# Designing a minibinder against a Mor-domain protein

The target is a Mor transcription activator domain-containing protein from Eubacteriales, or possibly one domain of it. The site is mostly helical, mixing leucines and arginines beside a short loop.

Target sequence: MSYIKAAQILPEDLLRQVQDYVDGAYIYIPRVAQKRGSWGSNTTLRDELARRDAAIYREHQSGCPTRALAKKYFLSEKSIQRILRSQRQQKQVEE

Starting binder, 89 residues: SLEKEKKEKLEEIIRYFKKFDINFEAFENKFEEVYENDMLSAFDDIISYLRKFAATGDEKEKPKLIQNIRLILEIYAEKIEKEKKKKQQ

All structures and binding effects here come from computation, not experiment. Each round modifies the baseline, meaning the best design so far, and substitutions carry forward only if they improve on it.

## Binder helices 3 and 4

Round 1 tries I75E in helix 4. The starting binder has no reliable placement on the target, so Ile75's partners are unknown. The predicted effect on binding is unfavorable. The variant cannot be placed either, leaving no contacts to explain the result.

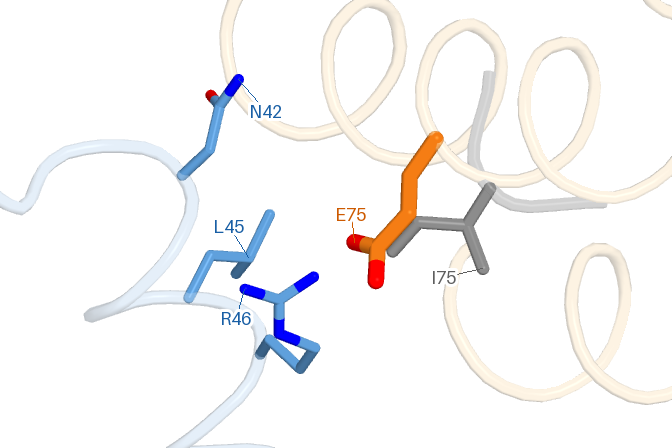
I75E near target Asn42, Leu45 and Arg46, with the old side chain gray, the new one orange and target residues blue. These views use one predicted model apiece and draw its polar contacts as dashes; a bond that most other predictions lack is treated as absent in the text.

Round 2 makes S48M in helix 3, where Ser48 likewise has no assignable partners. For this binder, S48M is predicted to help binding, and it enters the baseline. The complex now has a defined arrangement, with Met48 against target Arg52 and Leu75. A long, flexible, nonpolar side chain probably reaches surface that serine cannot.

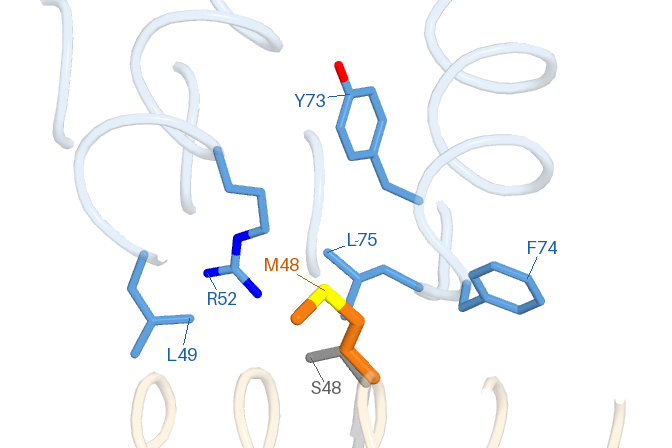
S48M with target Leu49, Arg52, Tyr73, Phe74 and Leu75.

Round 3, E74Y, replaces a helix 4 glutamate that forms a salt bridge with target Arg31. Modelled recognition of the target stays about the same, so Glu74 remains. Tyr74 finds no lasting partner, and binder Ile72 loses its contact with target Leu45. The bridge seems dispensable.

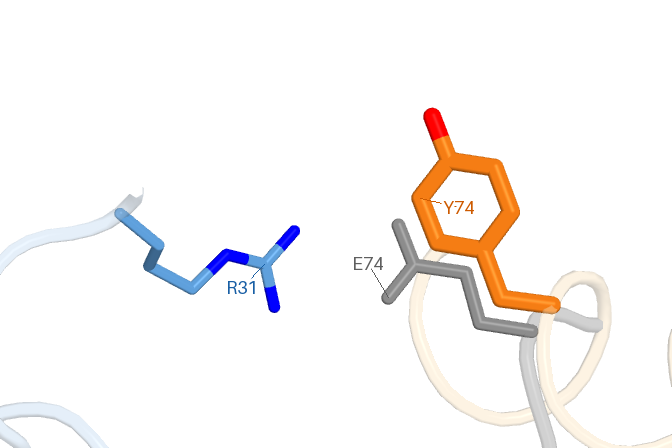
E74Y with target Arg31.

Round 4 combines E28D in helix 2 with L71I in helix 4. Glu28 has no consistent target contact, while Leu71 rests on target Ser41, Asn42 and Leu45. The pair is predicted to leave the binder about as sticky as before and is not kept. Asp28 stays unengaged and Ile71 meets the same three residues, as befits conservative swaps.

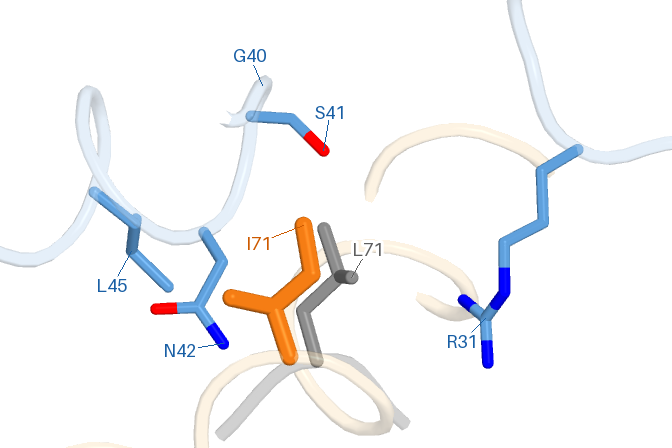
L71I with target Ser41, Asn42, Leu45 and neighbors.

## Around the target's Phe74 loop and nearby helices

Round 5 is D44N in helix 3. Asp44 lies against target Ser79, hydrogen-bonds to it and forms a salt bridge with target Arg82. The computed interface is far worse than the baseline's, and the binder's placement becomes uncertain. Asparagine is nearly the same size but neutral, which points to the negative charge as the important feature.

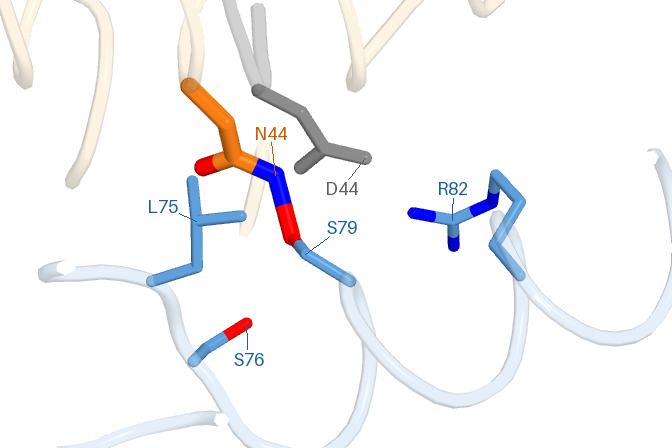
D44N with target Leu75, Ser76, Ser79 and Arg82.

Round 6 tries R51E, also in helix 3. Arg51 leans on target Phe74 and hydrogen-bonds to its backbone. In the model, R51E appears to impair binding severely, and no dependable complex emerges. Glutamate is shorter, oppositely charged and unable to donate that hydrogen bond, any of which could matter.

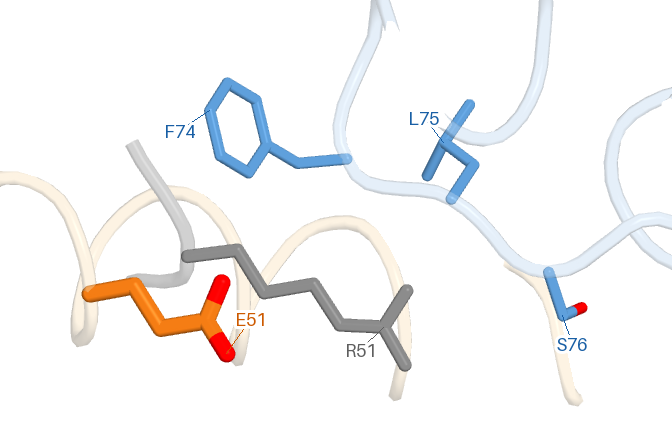
R51E with target Phe74, Leu75 and Ser76.

Round 7 pairs A26M in helix 2 with I72K in helix 4. Ala26 only grazes target Gln8, while Ile72 sits against target Leu45. The predicted effect is strongly unfavorable, with no clear binding arrangement. A charge beside leucine is a plausible cause, but the larger residue at 26 could also contribute.

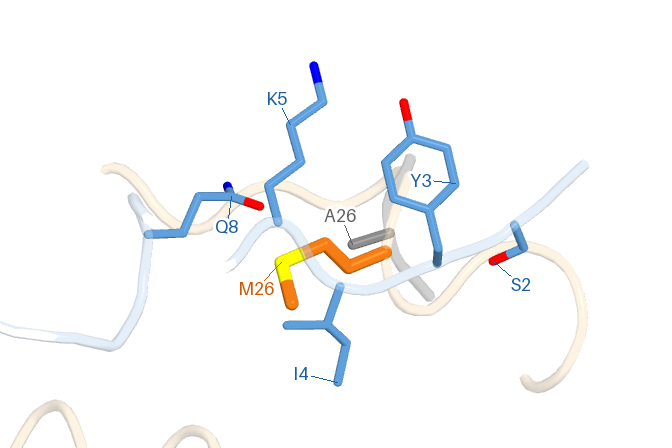
A26M laid onto the baseline's pose, near target Tyr3, Ile4, Lys5 and Gln8.

Round 8, R51L, returns to the arginine on target Phe74. Leucine is predicted to hinder binding greatly, and the binder loses its defined position. A nonpolar side chain alone apparently cannot replace arginine's reach and hydrogen bonding.

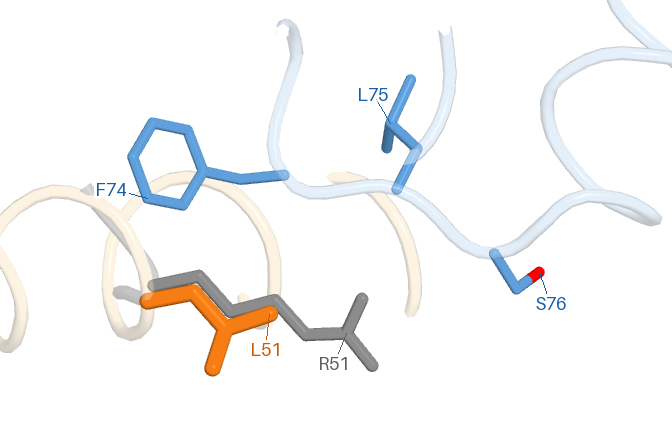
R51L with target Phe74, Leu75 and Ser76.

Round 9 puts R51H at the same Phe74 contact. In this variant, computed recognition is poorer and the placement unreliable. Histidine can donate a hydrogen bond, but may be too short to make this one.

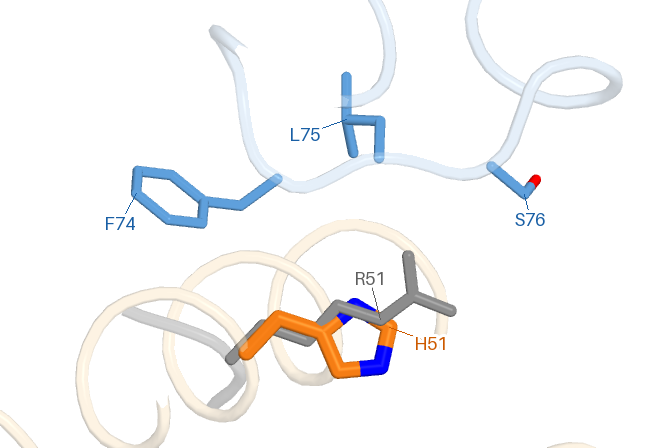
R51H with target Phe74, Leu75 and Ser76.

Round 10, R51W, offers target Phe74 a large aromatic neighbor in place of arginine. It renders the modelled binder less sticky, again without a trustworthy complex. Both rings cost less than glutamate or leucine, perhaps because flat hydrogen-bond donors partly mimic arginine. Arg51 stays.

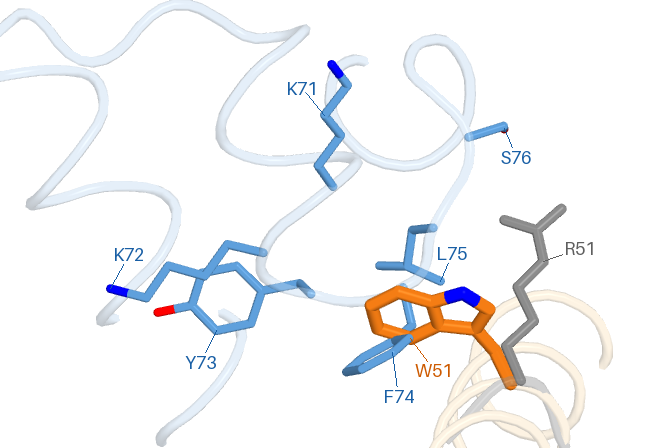
R51W laid onto the baseline's pose, with target Lys71 through Ser76.

Round 11 makes K52E in helix 3, where Lys52 also lies against target Phe74. The predicted interface is much worse than the baseline's, and new contacts cannot be assigned. Lysine's hydrocarbon stem and positive tip probably suit an aromatic ring better than a carboxylate does.

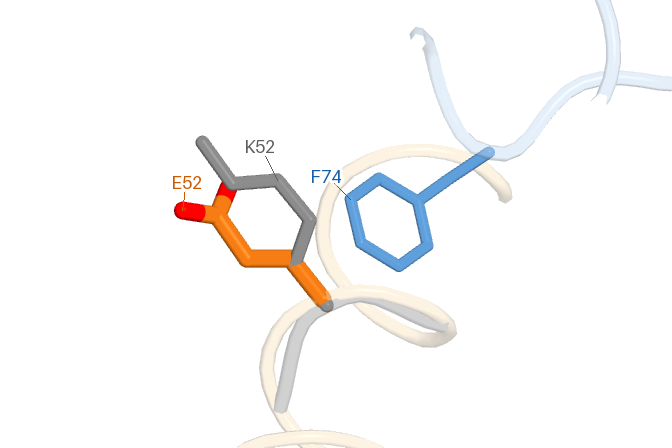
K52E laid onto the baseline's pose, with target Phe74.

Round 12 combines K52F, at that Phe74 contact, with K64I, at a helix 4 position lacking a regular target partner. Together they appear to impair predicted binding sharply, leaving no settled arrangement. A rigid ring may fit poorly where flexible lysine lies, though the effect of K64I cannot be separated out.

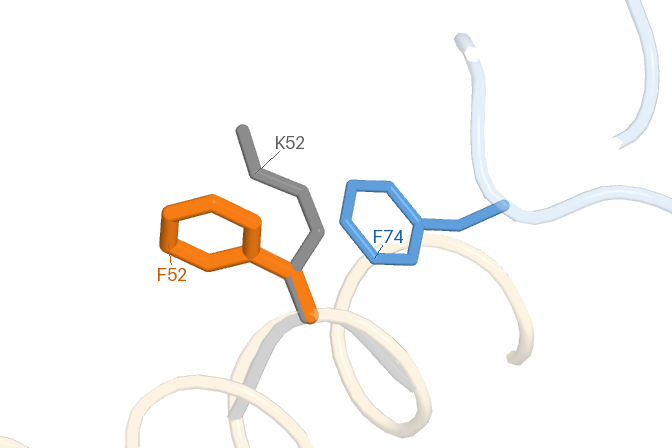
K52F laid onto the baseline's pose, with target Phe74.

Round 13 makes N29L and M48Q. Asn29 in helix 2 does not steadily engage the target, whereas Met48 contacts target Arg52 and Leu75. The computed effect is strongly unfavorable, and the binder can no longer be placed reliably. Given round 2, the polar amide at 48 is the likelier cause, but N29L is not tested alone.

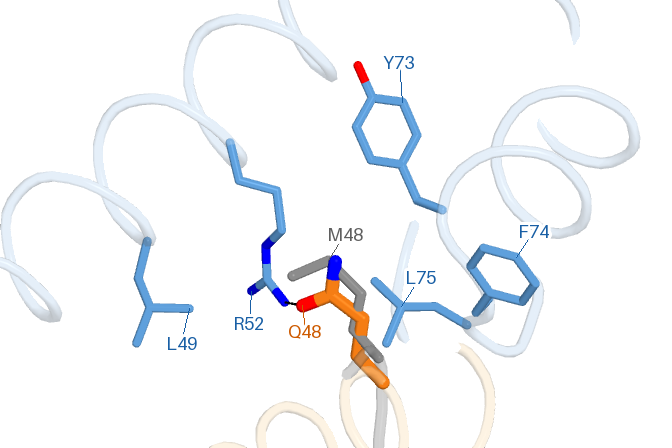
M48Q with target Leu49, Arg52, Tyr73, Phe74 and Leu75.

## Binder helix 1 and the ends of helix 4

Round 14 tries P63K early in helix 4, where Pro63 has no persistent target contact. For this binder, P63K is predicted to be roughly binding-neutral and is not retained. Lys63 finds no partner either, which probably explains the indifference.

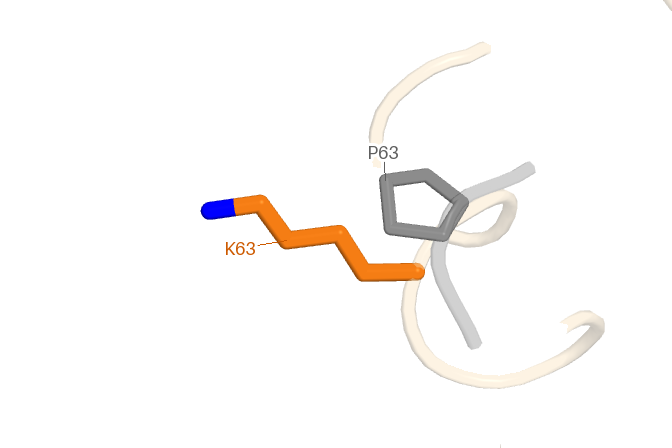
P63K, with no target residue close enough to draw.

Round 15, E5P, replaces a helix 1 glutamate that forms a salt bridge with target Arg82. Modelled recognition is poorer, and the complex becomes ill-defined. Proline removes the charge and can also distort a helix, so either effect may be responsible.

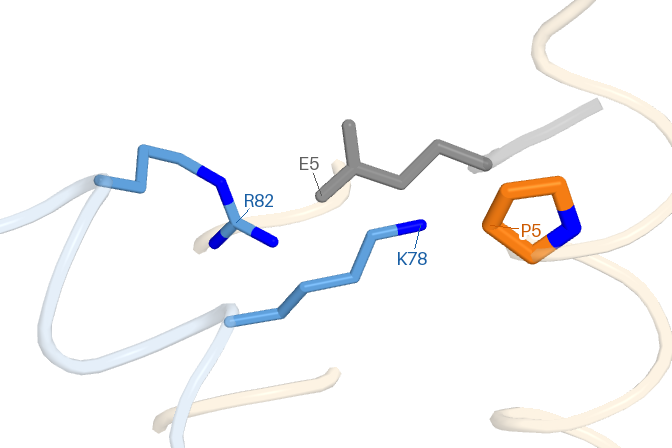
E5P with target Lys78 and Arg82.

Round 16 makes K86A late in helix 4, where Lys86 has no stable hold on the target. The binder is expected to be about as sticky as before, so Lys86 stays. Ala86 is equally uninvolved, consistent with a position outside the interface.

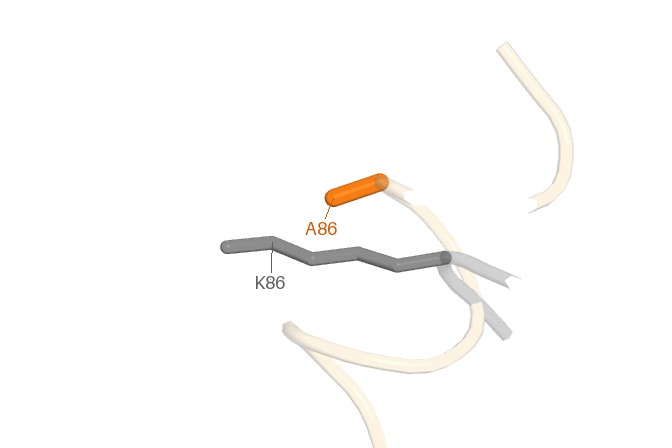
K86A, with no target residue close enough to draw.

## Along the target helix from Asn42 to Arg52

Round 17 combines Q67K and L71G in helix 4. Gln67 brushes target Gly40, and Leu71 rests on target Ser41, Asn42 and Leu45. The predicted interface is better than the baseline's, so both substitutions join S48M. Lys67 has no steady partner, Gly71 only skims Asn42 and Leu45, and binder Glu74 gains a hydrogen bond to target Asn42. Removing bulk, which Ile71 preserves in round 4, may let the helix settle differently, but neither substitution can take sole credit.

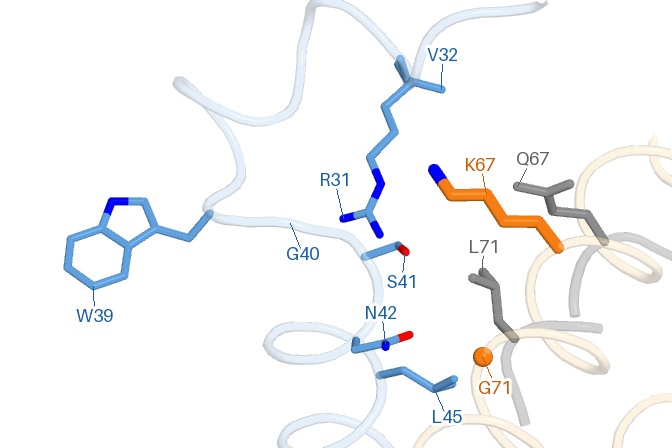
L71G and Q67K with target Gly40, Ser41, Asn42, Leu45 and neighbors.

Round 18 tries M48F at the methionine touching target Arg52 and Leu75. In the model, it appears to impair binding, so Met48 stays. Phe48 keeps Arg52 but trades Leu75 for target Tyr73 and Phe74, while binder Asn68 picks up target Leu45. The stiff ring probably fits less well than methionine, a reminder that new contacts need not be better ones.

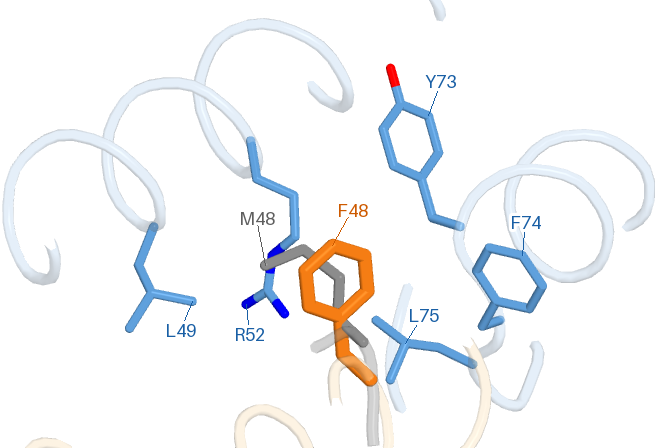
M48F with target Leu49, Arg52, Tyr73, Phe74 and Leu75.

## Beside target Ser79 and Arg82

Round 19 makes K9L in helix 1. Lys9 hydrogen-bonds to target Ser79 and sits near the similarly charged target Arg82. The predicted effect on binding is strongly favorable, and K9L is kept. Leu9 gives up the hydrogen bond and touches Arg82 only lightly, so the gain probably owes more to relieved charge repulsion than to new packing.

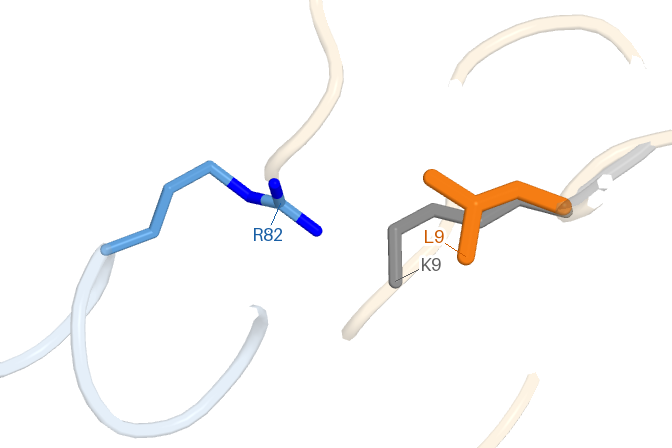
K9L with target Arg82, the previous binder laid onto the new pose.

## The whole interface

The best design overall carries K9L, S48M, Q67K and L71G. It is predicted to bind far better than the start, with a confidently modelled interface.

Final sequence: SLEKEKKELLEEIIRYFKKFDINFEAFENKFEEVYENDMLSAFDDIIMYLRKFAATGDEKEKPKLIKNIRGILEIYAEKIEKEKKKKQQ

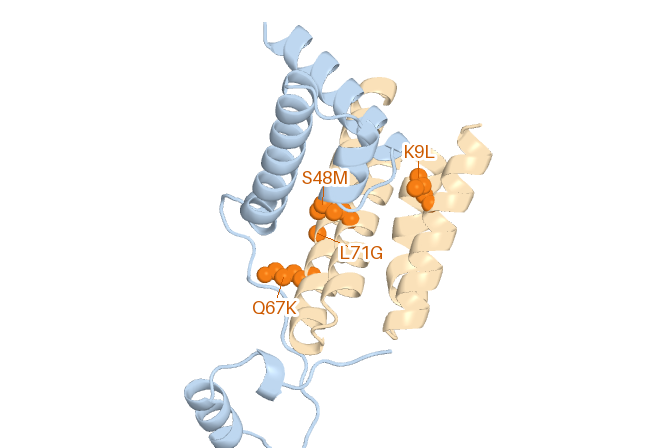
The final complex, with the target pale blue, the binder pale orange and side chains that differ from the start as orange spheres.

The predictions favor acidic binder residues opposite the target's arginines. Glu5 and Asp44 pair with target Arg82, and Asp44 also hydrogen-bonds to target Ser79. Binder Asp45 and Glu78 pair with target Arg52 and Arg46 respectively, though no round tests them.

At the target's loop, they favor flexible, nonpolar Met48 against target Leu75 and nearby Arg52, with long, positive Arg51 and Lys52 against target Phe74. Arg51 keeps its packing in the final model without the earlier backbone hydrogen bond, so its shape and charge may matter more than that bond.

Target Leu45 is covered by binder Tyr49, Asn68, Ile72 and Ile75, suggesting a preference for uncharged, largely nonpolar neighbors. Hydrogen bonds from binder Tyr49 to target Glu48 and from binder Glu74 to target Asn42 border this patch, where Gly71 is favored in combination with Lys67.

On the binder, the predictions argue against lysine at 9, losing the acids at 5 or 44, replacing Arg51 or Lys52, and polar or bulky aromatic residues at 48. More tentatively, they also disfavor charges at 72 and 75.